The target is an AlpA family phage regulatory protein from Burkholderiales.

Target sequence: MPANGVFIRRYLRPKVAAKKLGIADSTLWLKIKTDPDFPQPIKIGPNTTVLIEDEIDHYVSTRSREAR

Starting antibody Fv, numbered sequentially along each chain: VH: QVQLVQSGAEVKKPGASVKVSCKASGYEFEFSGISWVRQAPGQGIEWMGWIDVEDGTTNYAQKVQGRVTMTTDRSTSTAYMDLRSLRSDDTAVYYCARTTGSIKEEGYYYIQILVWGQGTTVTVSS VL: DVVMTQSPLSLPVTLGQPASISCRSSQSLVDDKGNNRLNWFQQRPGQSPRRLIYKASFRPSGVPDRFSGSGSGTDFTLKISRVEAEDVGFYYCMQNRQQPLTFGGGTKVEIK

In silico complex, binder last:
């Protein structure tokens, strides 16, 4: 963890985020569009779209509570 | 960073029309929808409807059905709300809002408002 | 339409003390996956609303942990554990269980 309470945000390219979630690239984009609780990608440059890793991790943790 | 930047304030007479624009940045415009919401002075917040950017599907609130048209221009990442036959009770701040969700995903039949634009004041007076 | 009722309408608070806002819906907000489709928005003076809580109790990234949501079904509460000066403004609940999306009437939070 960085000193002074500054958090380093890790960004994941969509393909990497899909791999982390164990889903196909197409499934990732479908969830982005249709799942109101799914982490939403951001643009950090004109041709650079990423997802925030902490949001992906949070989504996974809340999905665990919903699985049953 | 996700931003929705709206067009400037408008003053209109009853019977006129207004078209508010909403330029989106910081996300893939076609993979979210846009809601339009208004807040009249001293009143609560009223959802006016929603447009799916990808296929153009709209759902308008009954109160404004027949008077509103919501459209998008994907080439400029801009959404538009056209409200016709204005009345004095249409005086409000109008917001666009990035909205996700769809009835097309298995088990998801609802939408979620995420990020609001800065608002556009529309005043309708004689 | 789902009717949303907030109380109180006005909430004068003391800096550093807790605050609590109630929201009730005319029908259950539980979806087919067991989630409560209730949201809280904060609107500071002169600003547009921002999302504070979703699914009744979840905080989006960037929202201070002094804000917490609770409740289920038709009864929901927003709590501020220690009120700060920047917390002044209006707070709205909103249901996204069904369309049209509907909002509570709002609660004005102001410092005594």
């Amino acid at each position: 963890m960085p000193a002074n309470g500054v958090f380093i945000r890790r960004y994941l390219r969509p393909k990497v985020a899909a791999k982390k979630l164990g889903i196909a690239d197409s499934t990732l984009w479908l969830k982005i569009k249709t799942d109101p609780d799914f982490p939403q990608p951001i643009k950090i440059g004109p041709n650079t779209t990423v997802l925030i890793e902490d949001e992906i991790d949070h989504y996974v943790s809340t999905r665990s509570r919903e699985a049953r | 960073q996700v931003q929705l930047v709206q067009s400037g304030a408008e003053v209109k007479k009853p019977g006129a029309s207004v078209k508010v624009s909403c330029k989106a940045s910081g996300y893939e415009f076609e993979f979210s929808g846009i809601s339009w919401v208004r807040q009249a002075p001293g009143q609560g917040i009223e959802w006016m409807g929603w447009i799916d950017v990808e296929d153009g599907t709209t759902n308008y609130a009954q109160k404004v059905q027949g008077r509103v048209t919501m459209t998008t221009d994907r080439s400029t990442s801009t959404a538009y709300m056209d409200l016709r036959s204005l009345r004095s009770d249409d005086t409000a701040v109008y917001y666009c809002a990035r909205t996700t969700g769809s009835i097309k995903e298995e088990g998801y039949y609802y939408i979620q408002i995420l990020v609001w634009g800065q608002g556009t004041t529309v005043t309708v007076s004689s | 339409d789902v009717v949303m009722t907030q109380s109180p309408l006005s909430l004068p608070v003391t800096l550093g003390q807790p605050a609590s806002i109630s929201c009730r819906s005319s029908q259950s907000l539980v979806d087919d996956k067991g989630n409560n489709r209730l949201n809280w928005f904060q609107q500071r003076p002169g600003q547009s609303p921002r999302r504070l809580i979703y699914k009744a109790s979840f905080r989006p990234s960037g929202v201070p942990d002094r804000f917490s949501g609770s409740g289920s079904g038709t009864d929901f509460t927003l709590k501020i554990s220690r009120v700060e000066a920047e917390d002044v403004g209006f707070y709205y609940c909103m249901q996204n269980r069904q369309q049209p999306l509907t909002f509570g009437g709002g609660t004005k939070v102001e410092i005594k």

Every contact and outcome here is inferred from predicted structures, and nothing is measured.

## Heavy-chain R98P

Q: The starting design is the first template. What does heavy-chain R98P, in CDR-H3, do to it?

A: The mutant is inferior by the score. Neither design settles reliably on the target, so contacts cannot explain the difference, and arginine stays.

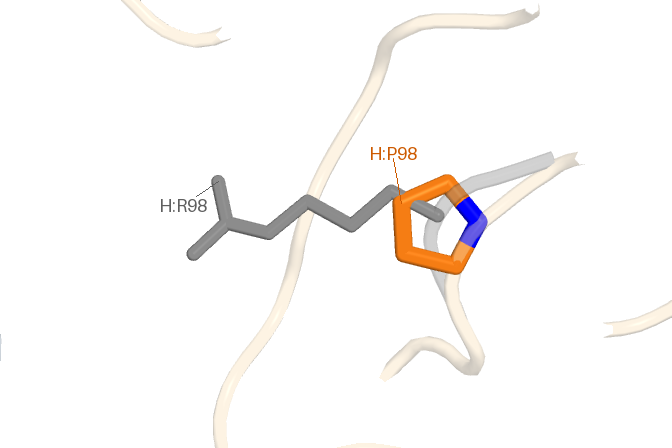
Heavy-chain R98P, with the old binder laid onto the new pose, the old side chain gray and the new orange; target residues, blue elsewhere, are too distant to draw. Dashes in these pictures mark polar contacts in a single prediction; only those that persist from model to model count as bonds in the text.

## Heavy-chain T100A

Q: How does heavy-chain T100A, in the same loop, compare?

A: It is superior by the score and becomes the template. A credible pose emerges, with A100 resting against target P36 and Q40. Alanine may fit where the branched, polar threonine does not.

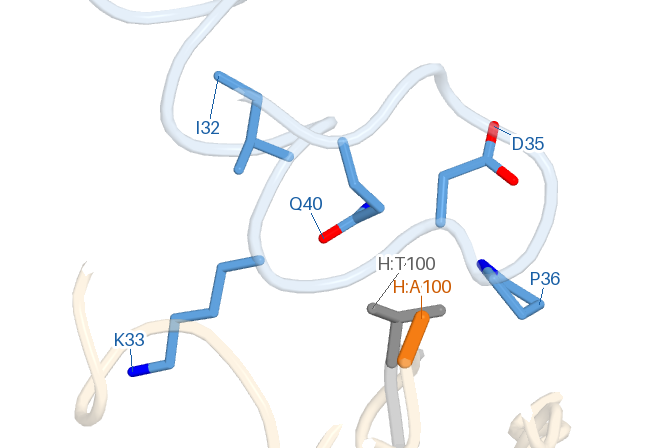
Heavy-chain T100A among target I32, K33, D35, P36 and Q40.

## Heavy-chain S102Q

Q: What happens when heavy-chain S102Q lengthens a polar side chain in CDR-H3?

A: The result is inferior by the score. Serine lies against target T34, whereas the mutant has no dependable placement. Glutamine may be too long for this spot.

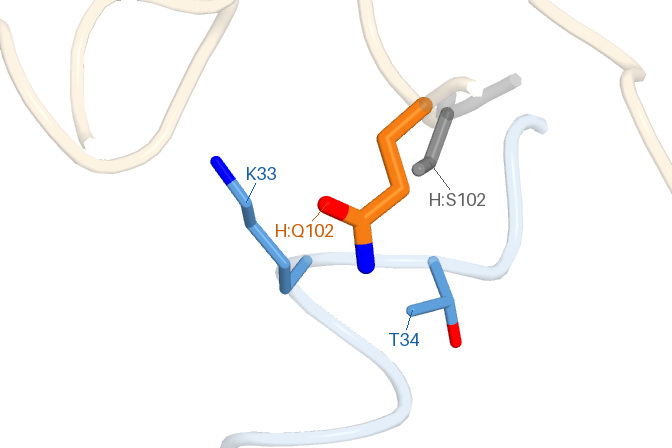
Heavy-chain S102Q beside target K33 and T34.

## Heavy-chain Y110Q

Q: Heavy-chain Y110Q replaces a CDR-H3 aromatic ring with an amide. How does it fare?

A: Superior by the score, this mutant becomes the template. Tyrosine only grazes target P36, and glutamine brushes T34 and P36. Such faint contacts do not explain the gain.

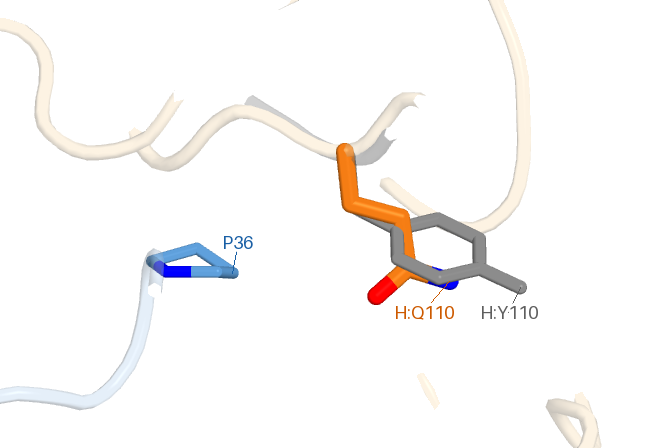
Heavy-chain Y110Q near target P36.

## Heavy-chain A100Y/L114V

Q: What comes of enlarging one CDR-H3 residue and shrinking another with heavy-chain A100Y/L114V?

A: The pair is far inferior by the score. In the template, A100 meets target P36 and Q40, and L114 also leans on Q40. The mutant cannot be placed reliably. Crowding by tyrosine would fit the earlier preference for alanine over threonine, but the valine may contribute too.

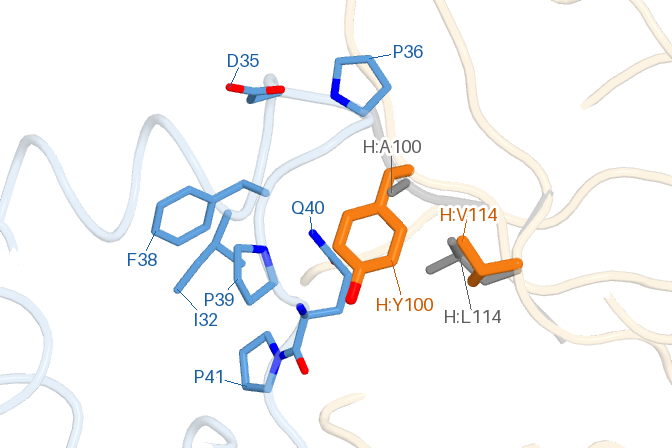
Heavy-chain A100Y/L114V laid onto the earlier pose, with target residues including P36, Q40 and P41.

## Heavy-chain D52W

Q: How does the template respond to heavy-chain D52W in CDR-H2?

A: By the score, the mutant is far inferior. Aspartate forms a salt bridge with target K33, and with tryptophan the pose becomes uncertain. Lost charge pairing, added bulk or both could be responsible.

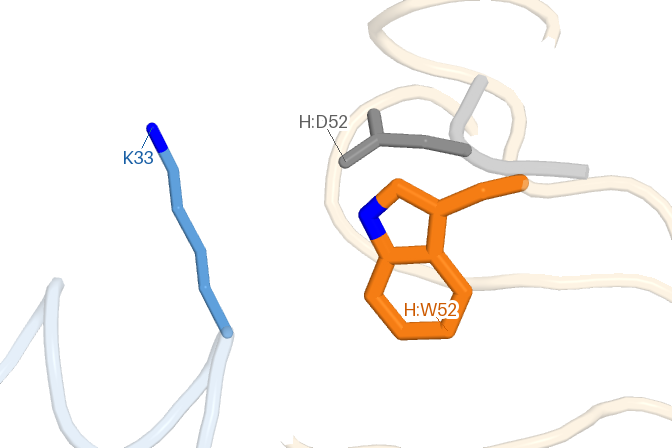
Heavy-chain D52W beside target K33.

## Heavy-chain S32Y

Q: Heavy-chain S32Y, in CDR-H1, keeps a hydroxyl but mounts it on a ring. What follows?

A: This mutant is far inferior by the score. Serine hydrogen-bonds to target Q40, while tyrosine yields no convincing pose. Its hydroxyl probably reaches too far to make the same bond.

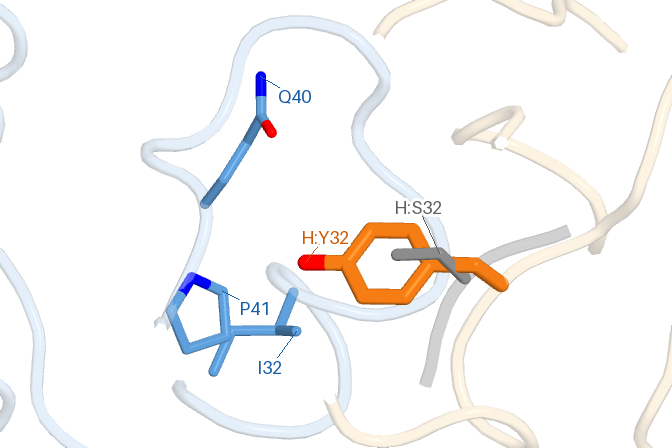
Heavy-chain S32Y with target I32, Q40 and P41.

## Heavy-chain E28Y/R98Q

Q: What if heavy-chain E28Y/R98Q removes a charge from both CDR-H1 and CDR-H3?

A: The combination is inferior by the score. Y28 packs against target W29, K43 and T49 and hydrogen-bonds to T49, but gives up glutamate's salt bridge to K43. R98 lies along target Q40 and hydrogen-bonds to the P41 backbone, whereas Q98 merely skims Q40.

Elsewhere, heavy-chain F31 gains contact with target I32, and heavy-chain L114 loses Q40. The new packing apparently cannot repay the lost interactions, though neither mutation can be blamed alone.

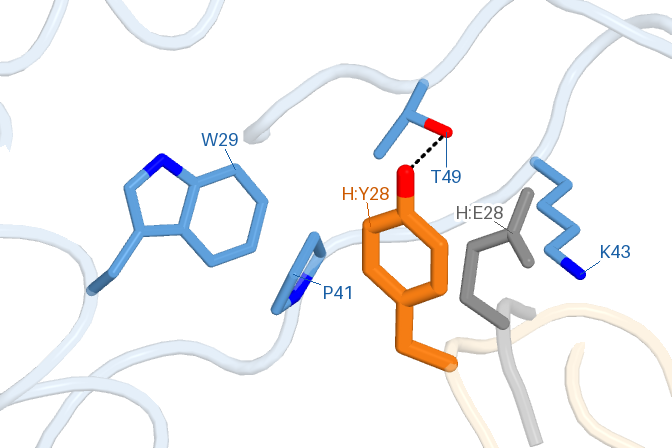
Heavy-chain E28Y among target W29, P41, K43 and T49.

## Heavy-chain F31Y/L114N

Q: Heavy-chain F31Y/L114N makes CDR-H1 and CDR-H3 more polar. Where does that leave the design?

A: It is inferior by the score. Either ring at position 31 sits against target W29, but N114 keeps little of leucine's contact with target Q40. That loss is a plausible cause, although tyrosine's added hydroxyl may also matter.

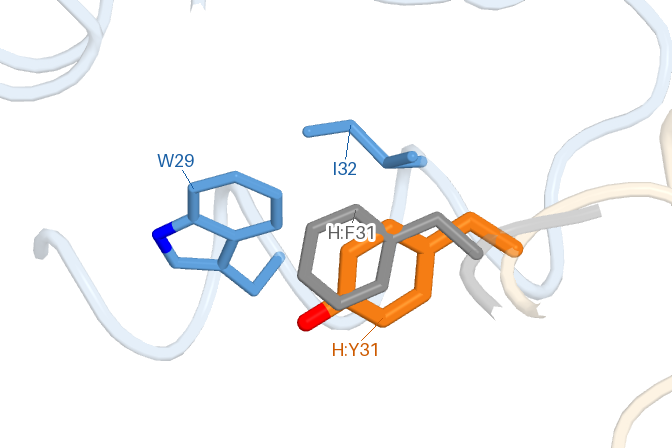
Heavy-chain F31Y beside target W29 and I32.

## Heavy-chain G26E

Q: What is the effect of adding an acidic side chain to CDR-H1 with heavy-chain G26E?

A: The mutant proves far inferior by the score. G26 makes a backbone-to-backbone hydrogen bond with target K43, and glutamate leaves the docking unresolved. Even with a lysine nearby to attract an acid, the bond may need a shape or close approach that glycine allows.

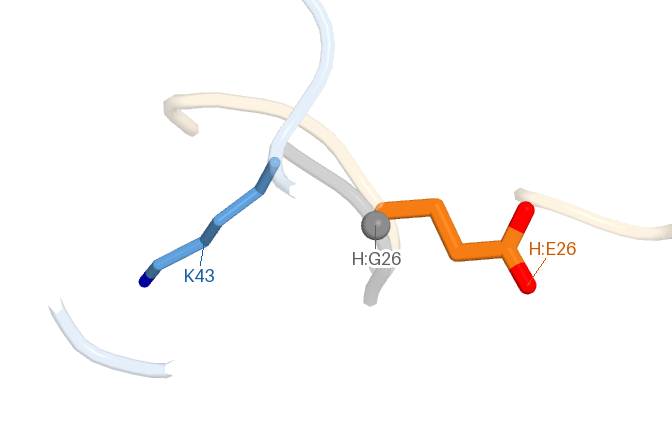
Heavy-chain G26E next to target K43.

## Heavy-chain Y27E

Q: How does glutamate fare one position along, in heavy-chain Y27E?

A: It too is far inferior by the score. Tyrosine only lightly touches target P41, I42 and K43, yet the mutant lacks a reliable pose. These contacts explain little, so the ring may instead support the shape of CDR-H1.

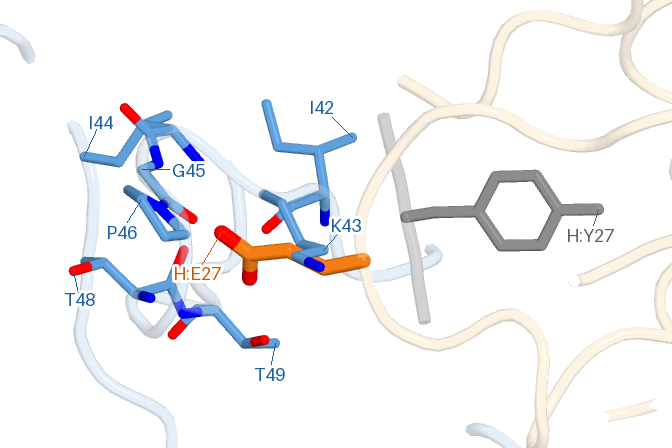
Heavy-chain Y27E laid onto the earlier pose, with target residues including I42, K43 and T49.

## Heavy-chain Q112S/light-chain F58D

Q: What results from heavy-chain Q112S/light-chain F58D, which alters CDR-H3 and CDR-L2 together?

A: The mutant is superior by the score, and both mutations enter the template. S112 keeps glutamine's packing against target P36 and adds a hydrogen bond to its backbone. Light-chain F58 lies against target H58 and T62, while D58 retains the H58 contact, hydrogen-bonds to it and forms a salt bridge with target R65.

Light-chain S61 also gains a hydrogen bond to target R9. In exchange, light-chain Y54 loses its bond to target H58, and light-chain K55 its salt bridge to target D37. The new polar contacts seem to outweigh these losses, but the credit belongs to the pair.

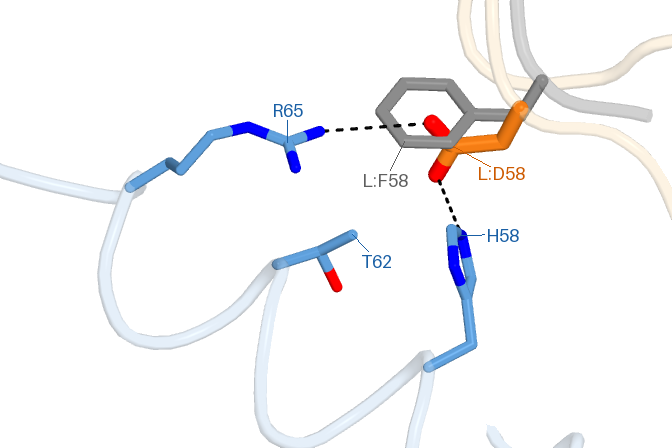
Light-chain F58D with target H58, T62 and R65.

## Light-chain Q99L

Q: What does a hydrophobic substitution in CDR-L3, light-chain Q99L, bring?

A: By the score it is superior, and it is carried forward. Neither residue keeps a consistent contact with the target, so the interface offers no direct explanation.

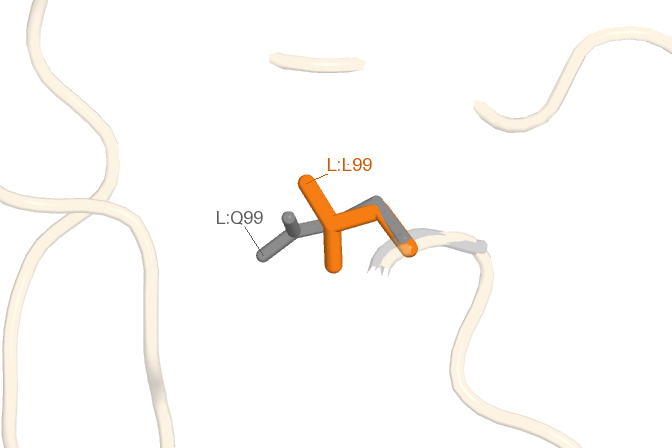
Light-chain Q99L, with no target residue near enough to draw.

## Heavy-chain S112Y

Q: Back in CDR-H3, how does heavy-chain S112Y compare with the template?

A: It is far inferior by the score. Tyrosine still meets target P36 but loses serine's hydrogen bond to the backbone, and the pose shifts. Heavy-chain E28 trades its salt bridge with target K43 for contacts with W29 and T49, including a hydrogen bond to the latter. Heavy-chain S32 and R98 lose their bonds to target Q40 and P41, respectively. The large ring seems to push the interface out of register.

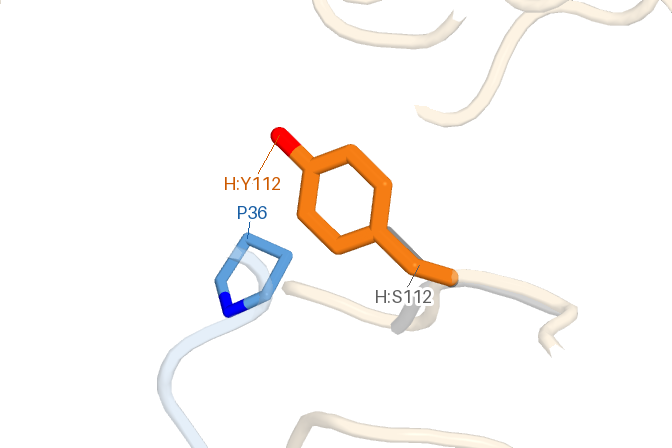
Heavy-chain S112Y near target P36, with the old binder laid onto the new pose.

## Light-chain R37D

Q: What happens when light-chain R37D reverses a charge in CDR-L1?

A: The reversal is far inferior by the score. Arginine forms a salt bridge with target D37, while the new aspartate finds no lasting partner, plausibly because the two acids repel. Heavy-chain S102 gains contact with target T34, but heavy-chain S112 loses both its packing and its hydrogen bond at target P36.

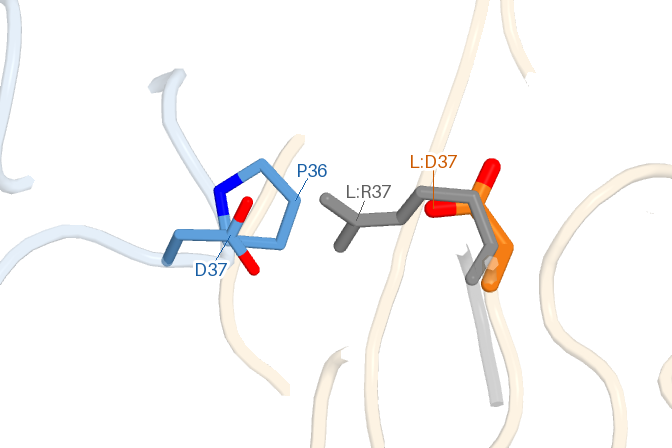
Light-chain R37D beside target P36 and D37.

## What the predictions favor

The best design carries heavy-chain T100A/Y110Q/Q112S and light-chain F58D/Q99L. It is far superior to the start by the score, and its interface is predicted with moderate confidence.

Final sequence: VH: QVQLVQSGAEVKKPGASVKVSCKASGYEFEFSGISWVRQAPGQGIEWMGWIDVEDGTTNYAQKVQGRVTMTTDRSTSTAYMDLRSLRSDDTAVYYCARTAGSIKEEGYYQISILVWGQGTTVTVSS VL: DVVMTQSPLSLPVTLGQPASISCRSSQSLVDDKGNNRLNWFQQRPGQSPRRLIYKASDRPSGVPDRFSGSGSGTDFTLKISRVEAEDVGFYYCMQNRQLPLTFGGGTKVEIK

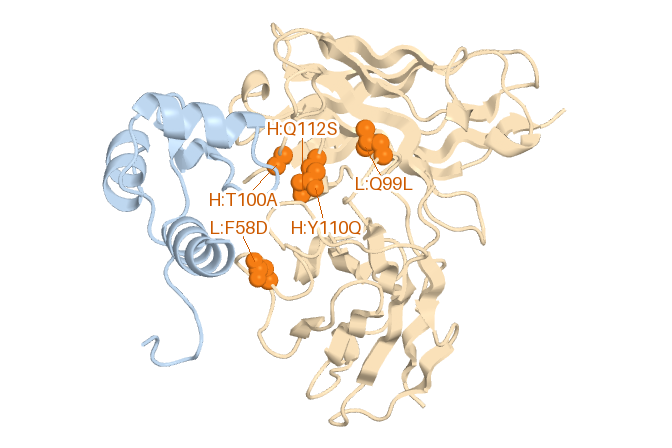
The final complex, with the target pale blue, the binder pale orange and side chains that differ from the start as orange spheres.

The predictions favor a close fit along the target from P36 to K43. On the heavy chain, that means small A100 and S112 against P36, with the short hydroxyl of S32, the long basic R98 and hydrophobic L114 around Q40. Heavy-chain G26, R98 and S112 hydrogen-bond to the target's backbone, while aromatic F31 covers target W29 and P41.

They also favor complementary charges. Heavy-chain E28 pairs with target K43, light-chain R37 with target D37, and light-chain D58 with target R65. Target K33 takes a heavy-chain acid, D52 in an earlier template and E54 in the final model.

The models argue against bulky replacements at heavy-chain 26, 32, 52, 102, 112 and probably 100, against an acid in place of heavy-chain Y27, and against one facing target D37. Extra packing appears a poor trade when it costs these salt bridges and backbone hydrogen bonds.